# Designing a nanobody against a response regulatory domain

The target is a response regulatory domain-containing protein from Alphaproteobacteria.

Target sequence: MNDLTQTRLLAGRAILVVEDQYVIAEELAQLLLQLGAQVIGPFARVDIDLAAQPRPDAALLDIHLRGRPVFALADRLRAEGVPLLFLTGYDASVLPPAYRDLPWLSKPVDARQLATALAGLLGAGEAG

Starting nanobody, numbered sequentially along the chain: EVQLVESGGGLVQAGGSLRLSCVASGIDIGNIMMAWYRQPPGNERDWVATIWRERTNYADSVKGRFTVSRDNAKNTLYLQMNSLEPEDTATYYCWDINNNIWGQGTLVTVSS

Modelled complex:
């Protein structure tokens, strides 16, 4: 048995997923469930009624959605204090300067990569 | 092409210290998430530490003894290991989390 069960770091957390490629969206959802998360979505488009959803603890956003509207959603989530993790097929140079201080992962993403990135993004917030 | 090369491993007595280095090429380490993992003999790779910008996180088993840092001018990630215990014996790997690129590893052996 691998140590992935010790990384249930997302238990009680809700993670928003925006990814328009069905196979990738399904894989991300399964990885997040393995980490103990509730998954909001996955959504293929940014036209999301956020008020109808549980409040996300973090959001996984694909940079390369058709129509390229992800940054407007990113602005809304960031304004609400939601940590963002971008997914890309390229390096971070495709991110606008306003978002280059935010973390990203190159697709394809595996479970250890996702768990380690989210631990870095969420785990620094010990009860302060 | 991104490459990561670890060095600094070796044999050390319990209670001793080592500093591991990971020299990166093909990428600017200042702009990526990086981690140290270790693989004890006959075991799975275990998380040690993560660094992103100025944020660092550590596994409970190494908190207070190990420090991750980087020198962007040298494009090098470091792991300072103090108060080493035999249980720290492992091959240590640096990892470019963003691109999912691993180094080849450096062996640390801590004798009692």
């Amino acid at each position: 048995m691998n140590d992935l069960t010790q990384t249930r770091l997302l238990a009680g957390r809700a993670i928003l997923v925006v990814e328009d490629q069905y196979v990738i969206a399904e894989e991300l959802a399964q990885l997040l469930l393995q980490l103990g998360a509730q998954v909001i979505g996955p959504f293929a488009r940014v036209d999301i009624d956020l008020a109808a959803q549980p409040r996300p603890d973090a959001a996984l956003l694909d940079i390369h959605l058709r129509g390229r509207p992800v940054f407007a959603l990113a602005d809304r989530l960031r304004a609400e204090g939601v940590p963002l993790l971008f997914l890309t097929g390229y390096d971070a140079s495709v991110l606008p300067p306003a978002y280059r201080d935010l973390p990203w992962l190159s697709k394809p993403v595996d479970a250890r990569q996702l768990a380690t990135a989210l631990a870095g993004l969420l785990g620094a917030g010990e009860a302060g | 092409e991104v490459q990561l090369v670890e060095s600094g491993g070796g044999l050390v007595q319990a209670g001793g210290s080592l500093r591991l280095s990971c020299v990166a090429s093909g990428i600017d380490i200042g702009n990526i998430m990086m981690a140290w993992y270790r693989q004890p003999p006959g075991n799975e790779r275990d998380w040690v530490a993560t660094i992103w910008r100025e944020r660092t996180n550590y596994a409970d088993s190494v908190k207070g003894r190990f420090t991750v840092s980087r020198d962007n001018a040298k494009n090098t990630l470091y792991l300072q290991m103090n108060s080493l215990e035999p249980e720290d014996t492992a091959t240590y790997y640096c990892w470019d989390i963003n691109n999912n690129i691993w180094g080849q590893g450096t062996l640390v052996t801590v004798s009692s």

Every structure here is a computed model, and every binding outcome is a prediction rather than a measurement.

## Step 1: R55N and N100I

What happens to affinity for the target when R55N and N100I enter the binder?

Prediction: Affinity falls, and the baseline stays. In CDR2, Arg55 packs on target Leu121 and hydrogen-bonds to the backbones of Gly120 and Leu121; the shorter asparagine keeps only the Leu121 bond. In CDR3, isoleucine gives up Asn100's bond to target Asp110 and its packing on Gln113. The binder also shifts, and either substitution could be responsible.

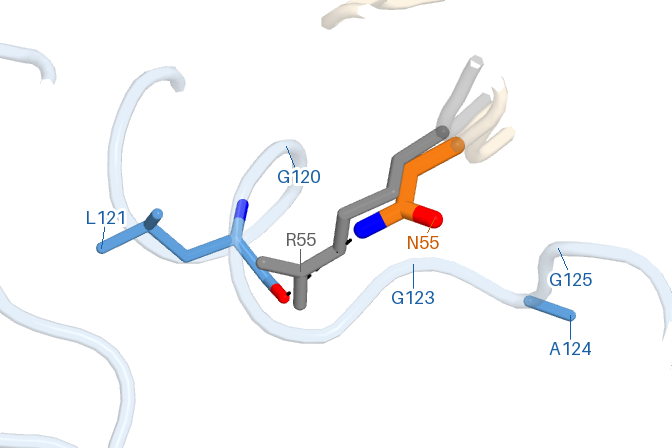
R55N near target Gly120 and Leu121, with the old binder laid onto the new pose: old side chain gray, new orange, target residues blue. The close-ups each come from a single predicted structure, whose polar contacts are dashed; the text counts only contacts that most of the models share.

## Step 2: W52I and N57V

Do W52I and N57V reduce the binder's affinity?

Prediction: No, they raise it, and both join the baseline. Binder position 52 in CDR2 trades the target's Asp101–Pro103 loop for helix residues Gly120 and Leu121. Asn57 only grazes that helix, whereas valine settles against Gly120, Gly123 and Ala124. Such small residues plausibly welcome a compact hydrophobic partner, though this step cannot divide the credit.

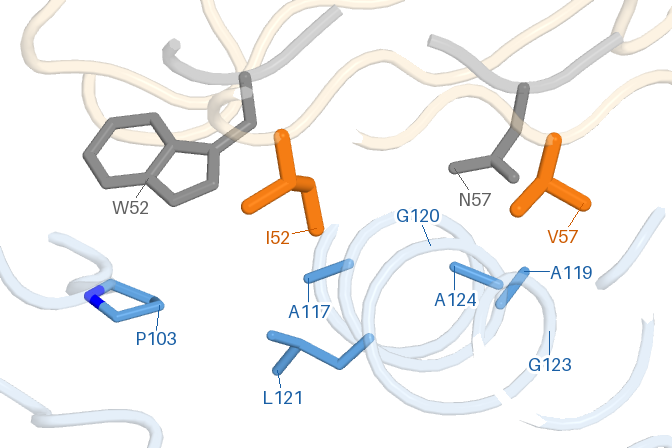
W52I and N57V beside target Pro103, Gly120, Leu121, Gly123 and Ala124.

## Step 3: N31Q

Would N31Q make the binder better?

Prediction: Probably not; it looks about the same, so Asn31 stays. This CDR1 residue only brushes target Trp104. The longer glutamine also comes near target Arg100 but grips neither.

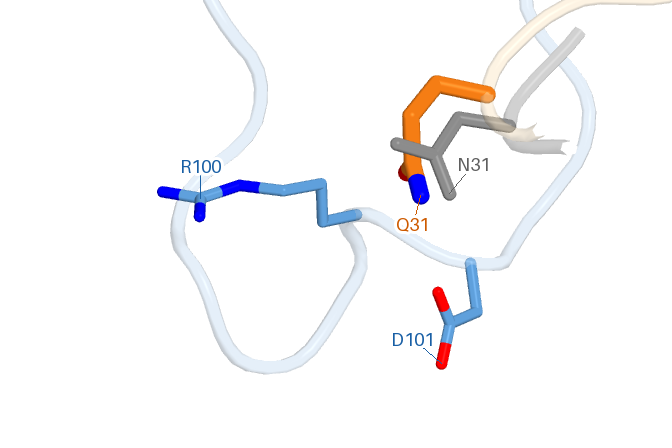
N31Q near target Arg100 and Asp101.

## Step 4: R53S and I97F

How does affinity respond to R53S and I97F?

Prediction: It falls sharply, and both are dropped. Binder Arg53 in CDR2 forms a salt bridge with target Asp101, while Ile97 in CDR3 packs on target Gln113 and Thr116. Serine lacks the charge, and phenylalanine may crowd the helix. The variant cannot be placed reliably, so these explanations remain guesses.

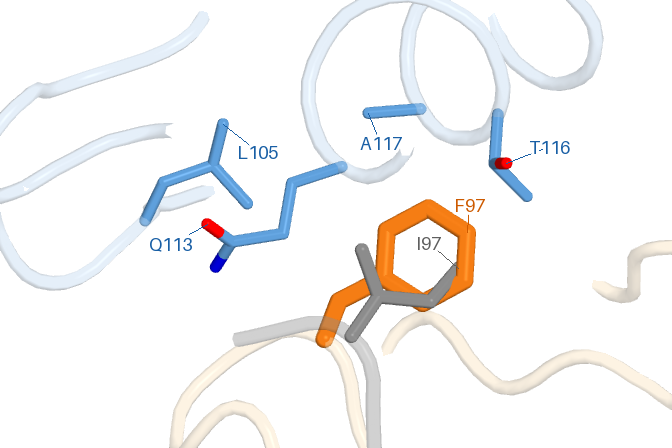
I97F, with the variant laid onto the earlier pose, near target Leu105, Gln113, Thr116 and Ala117.

## Step 5: G30R and N98S

Do G30R and N98S weaken binding?

Prediction: No, they strengthen it, and both are carried forward. Binder position 30 in CDR1 makes no lasting contact before or after. In CDR3, Ser98 keeps asparagine's packing on target Trp104 and its bonds to the Trp104 and Ser106 backbones. Binder Asn31 and Met33 now engage Trp104 too, and Thr50 bonds to target Thr116. Perhaps the smaller serine lets its neighbors settle closer.

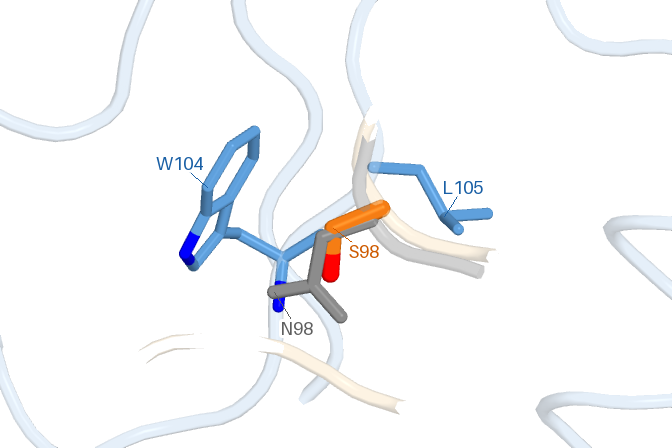
N98S beside target Trp104 and Leu105.

## Step 6: A35I and N100D

Would A35I and N100D improve the binder?

Prediction: Probably not; it looks much worse, and neither is kept. Ile35 in CDR1 packs on target Thr116, which alanine scarcely reaches. Binder Asp100, however, loses asparagine's bond to target Asp110 and most of its contact with Gln113. Repulsion between the aspartates is plausible, but crowding by isoleucine could also contribute.

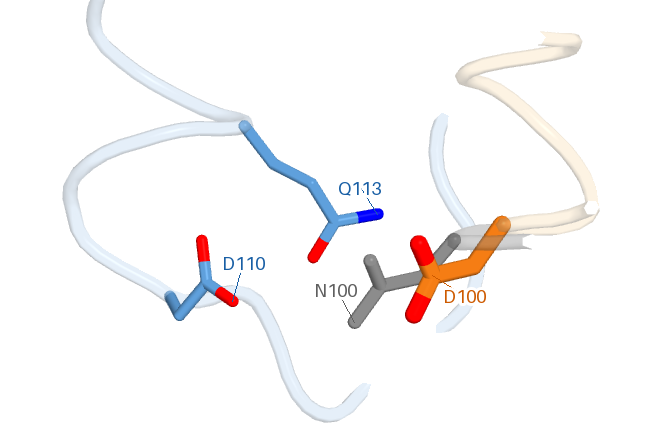
N100D near target Asp110 and Gln113.

## Step 7: S98N

What happens to affinity when S98N is introduced?

Prediction: Affinity falls, so Ser98 stays. Asparagine makes the same contacts with target Trp104 and Ser106, but binder Met33 loses Trp104 and Ile52 loses target Pro103. With Arg30 still present, this reversal suggests that serine contributes to the gain in step 5.

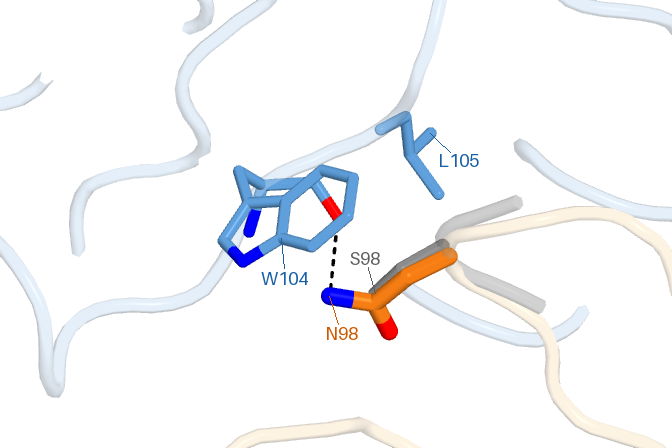
S98N beside target Trp104 and Leu105.

## Step 8: V57D and W95D

Do V57D and W95D reduce affinity?

Prediction: Yes, greatly, and the baseline stands. Binder Asp57 largely loses valine's contact with the target helix. In CDR3, Trp95 covers target Arg112, Gln113 and Thr116, while aspartate offers only a salt bridge to Arg112. That charge pair apparently cannot repay the packing lost at both positions.

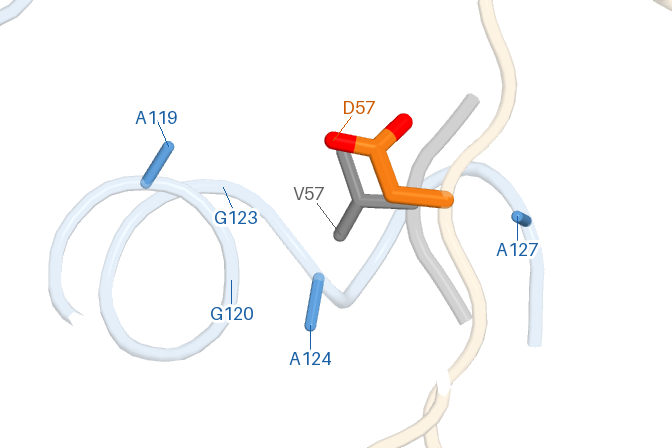
V57D near target Ala119, Gly120, Gly123 and Ala124.

## Step 9: V57N and S98N

Would V57N and S98N make a better binder?

Prediction: Probably not; it looks unchanged, and neither is adopted. Binder Asn57 exchanges packing on target Gly120 and Ala124 for packing and a backbone bond at Ala119. Asn98 holds target Trp104 but loses the backbone pairing with Ser106. Since S98N alone is unfavorable, Asn57 may compensate, so position 57 need not be hydrophobic.

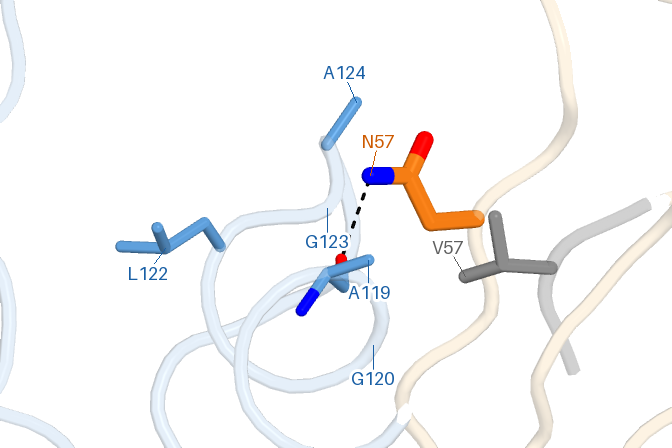
V57N near target Ala119, Gly120, Gly123 and Ala124.

## Step 10: S98I and N99W

What do S98I and N99W do to affinity?

Prediction: It drops steeply, and both are discarded. Binder Ile98 still packs on target Trp104 but has no hydroxyl to bond to its backbone. Next door, Trp99 extends asparagine's Trp104 contact to target Asp91 and Ser106. The broader contact does not rescue the pair, perhaps because the strand edge needs a small polar partner at 98.

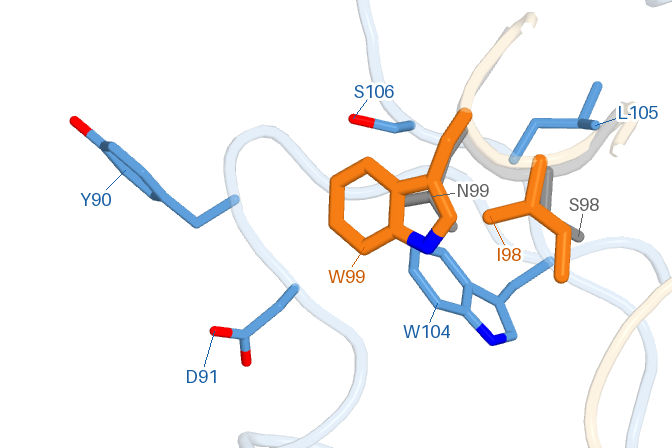
S98I and N99W beside target Asp91, Trp104 and Ser106.

## Step 11: T50N

Does T50N lower affinity?

Prediction: Yes, by a lot, so Thr50 remains. At this CDR2 position, both side chains bond to target Thr116's backbone and touch Gly120, but asparagine no longer packs on Thr116. Binder Met33 also loses target Trp104. Threonine's methyl-bearing branch may supply a fit that hydrogen bonding alone cannot.

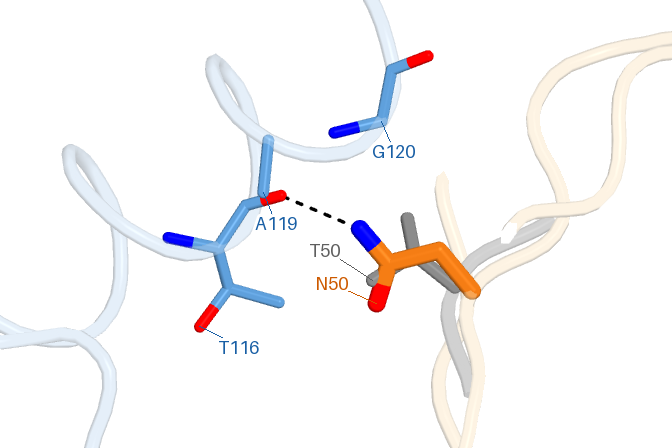
T50N beside target Thr116, Ala119 and Gly120.

## Step 12: I52W

Would I52W make the binder better?

Prediction: Probably, yes, and it enters the baseline. Binder Ile52 touches target Pro103, Gly120 and Leu121. Tryptophan instead lies along Asp101, Leu102 and Pro103, bonding to Asp101's backbone, while binder Arg53 gains a bond to target Arg100's backbone. A broad ring with a hydrogen-bond donor seems to suit this loop, even though binder Met33 loses some packing. In hindsight, step 2's gain may owe more to N57V.

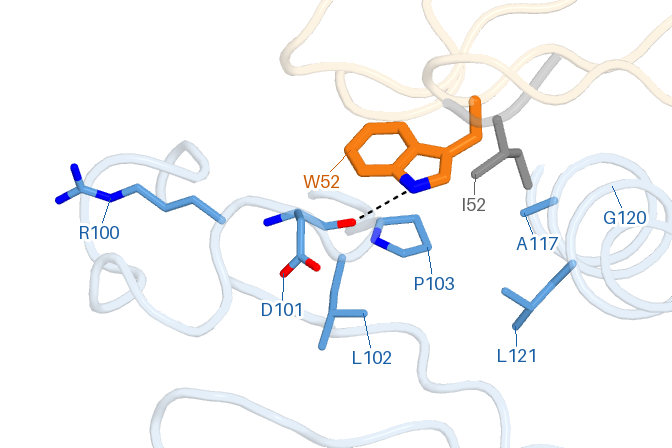
I52W among target Arg100, Asp101, Leu102, Pro103, Gly120 and Leu121.

## Step 13: M33F and N99R

What happens to affinity with M33F and N99R?

Prediction: It holds steady, and the baseline is retained. Phe33 in CDR1 keeps methionine's packing on target Pro103 and Ala117 but loses Gly120. Binder Arg99 rests on target Trp104, as asparagine does. Similar contacts may explain the similar result.

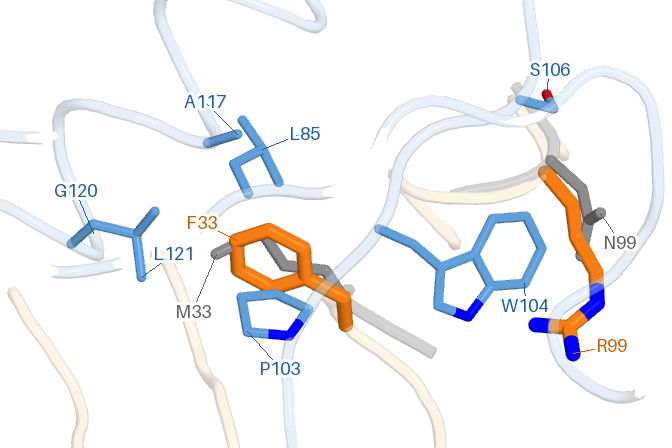
M33F and N99R near target Pro103, Trp104, Ala117 and Gly120.

## Step 14: R55Y and I97L

Do R55Y and I97L reduce affinity?

Prediction: No, they leave it about as is, and neither is taken up. Binder Arg55 has no stable contact in this baseline, while tyrosine reaches target Ala124. Binder Leu97 preserves isoleucine's hold on target Gln113 and Thr116 and adds Ala117. The extra packing brings no evident benefit.

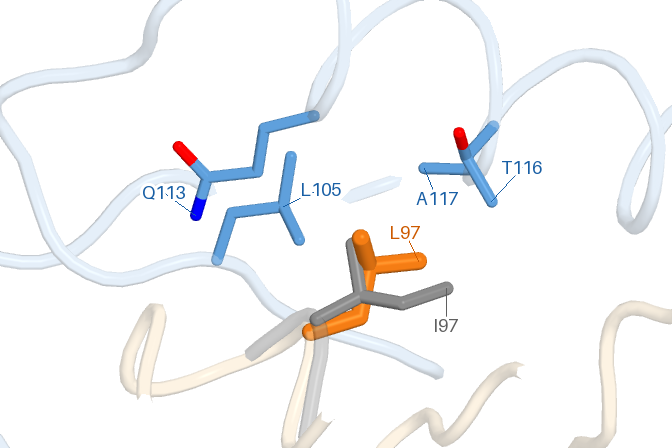
I97L beside target Gln113, Thr116 and Ala117.

## Step 15: S98L

Would S98L improve the binder?

Prediction: Probably not; it looks far worse and is set aside. Leucine loses serine's hydrogen bonds to target Trp104 and Ser106, packing on Pro103 and Leu105 instead. The binder shifts, and its framework residues Tyr37 and Trp47 lose packing on the target helix. A bulky nonpolar group seems to disrupt the strand pairing.

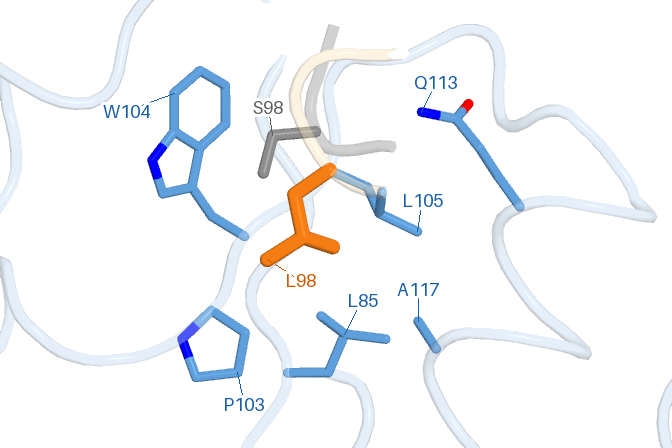
S98L near target Pro103, Trp104 and Leu105.

## Step 16: S98N

What happens to affinity when S98N is introduced with Trp52 in place?

Prediction: It falls sharply, so serine is kept. Asn98 preserves the contacts with target Trp104 and Ser106 and even adds a bond to Ser106. Yet binder Asn31 loses its bond to Trp104, and Thr50 its bond to target Thr116. The cost may lie with these neighbors, since position 98's own contacts do not explain it.

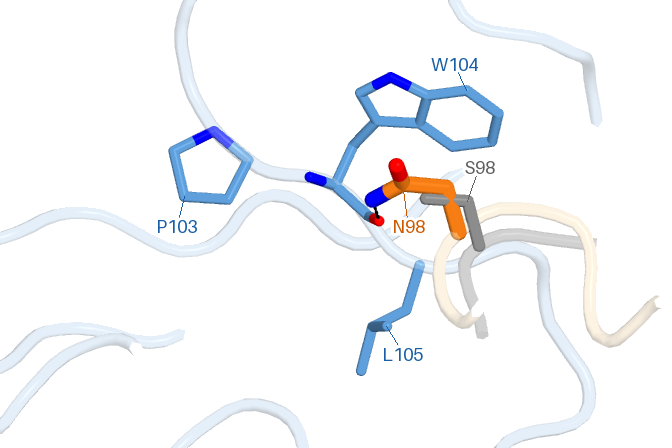
S98N beside target Pro103, Trp104 and Leu105.

## The final design

The best design is the baseline from step 12. It differs from the start by G30R, N57V and N98S, has a confidently modeled interface, and is predicted to bind far better.

Final sequence: EVQLVESGGGLVQAGGSLRLSCVASGIDIRNIMMAWYRQPPGNERDWVATIWRERTVYADSVKGRFTVSRDNAKNTLYLQMNSLEPEDTATYYCWDISNNIWGQGTLVTVSS

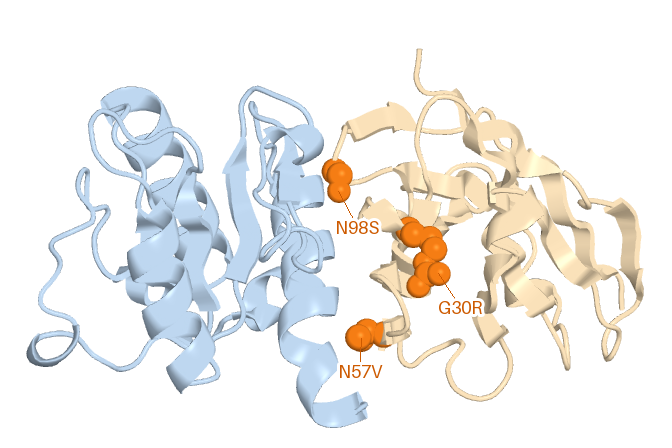
The whole final complex, with the target pale blue, the binder pale orange and side chains that differ from the start as orange spheres.

## What does this target want from a binder?

At the target's Trp104–Ser106 strand, the predictions favor a small polar residue, serine, at binder position 98. At the Arg100–Pro103 loop, they favor the broad ring of Trp52, with Arg53 beside it.

Along the target's Arg112–Ala124 helix, they favor keeping aromatic Trp95, aliphatic Ile97 or Leu97, and Thr50, which both packs and hydrogen-bonds. Position 57 accommodates valine or, in one pairing, asparagine, and neutral Asn100 is best left alone. Binder Met33 bridges loop and helix, while framework Tyr37, Trp47 and Trp102 add untested helix contacts. Positions 31, 33, 55 and 99 tolerate some change without predicted gain.

The predictions argue against larger side chains at 98 and asparagine at 50. They also discourage aspartate at 57, 95 or 100, and the pair R53S and I97F, though these substitutions are only tested in combination. Above all, they favor preserving the fit of neighboring residues over simply adding contacts.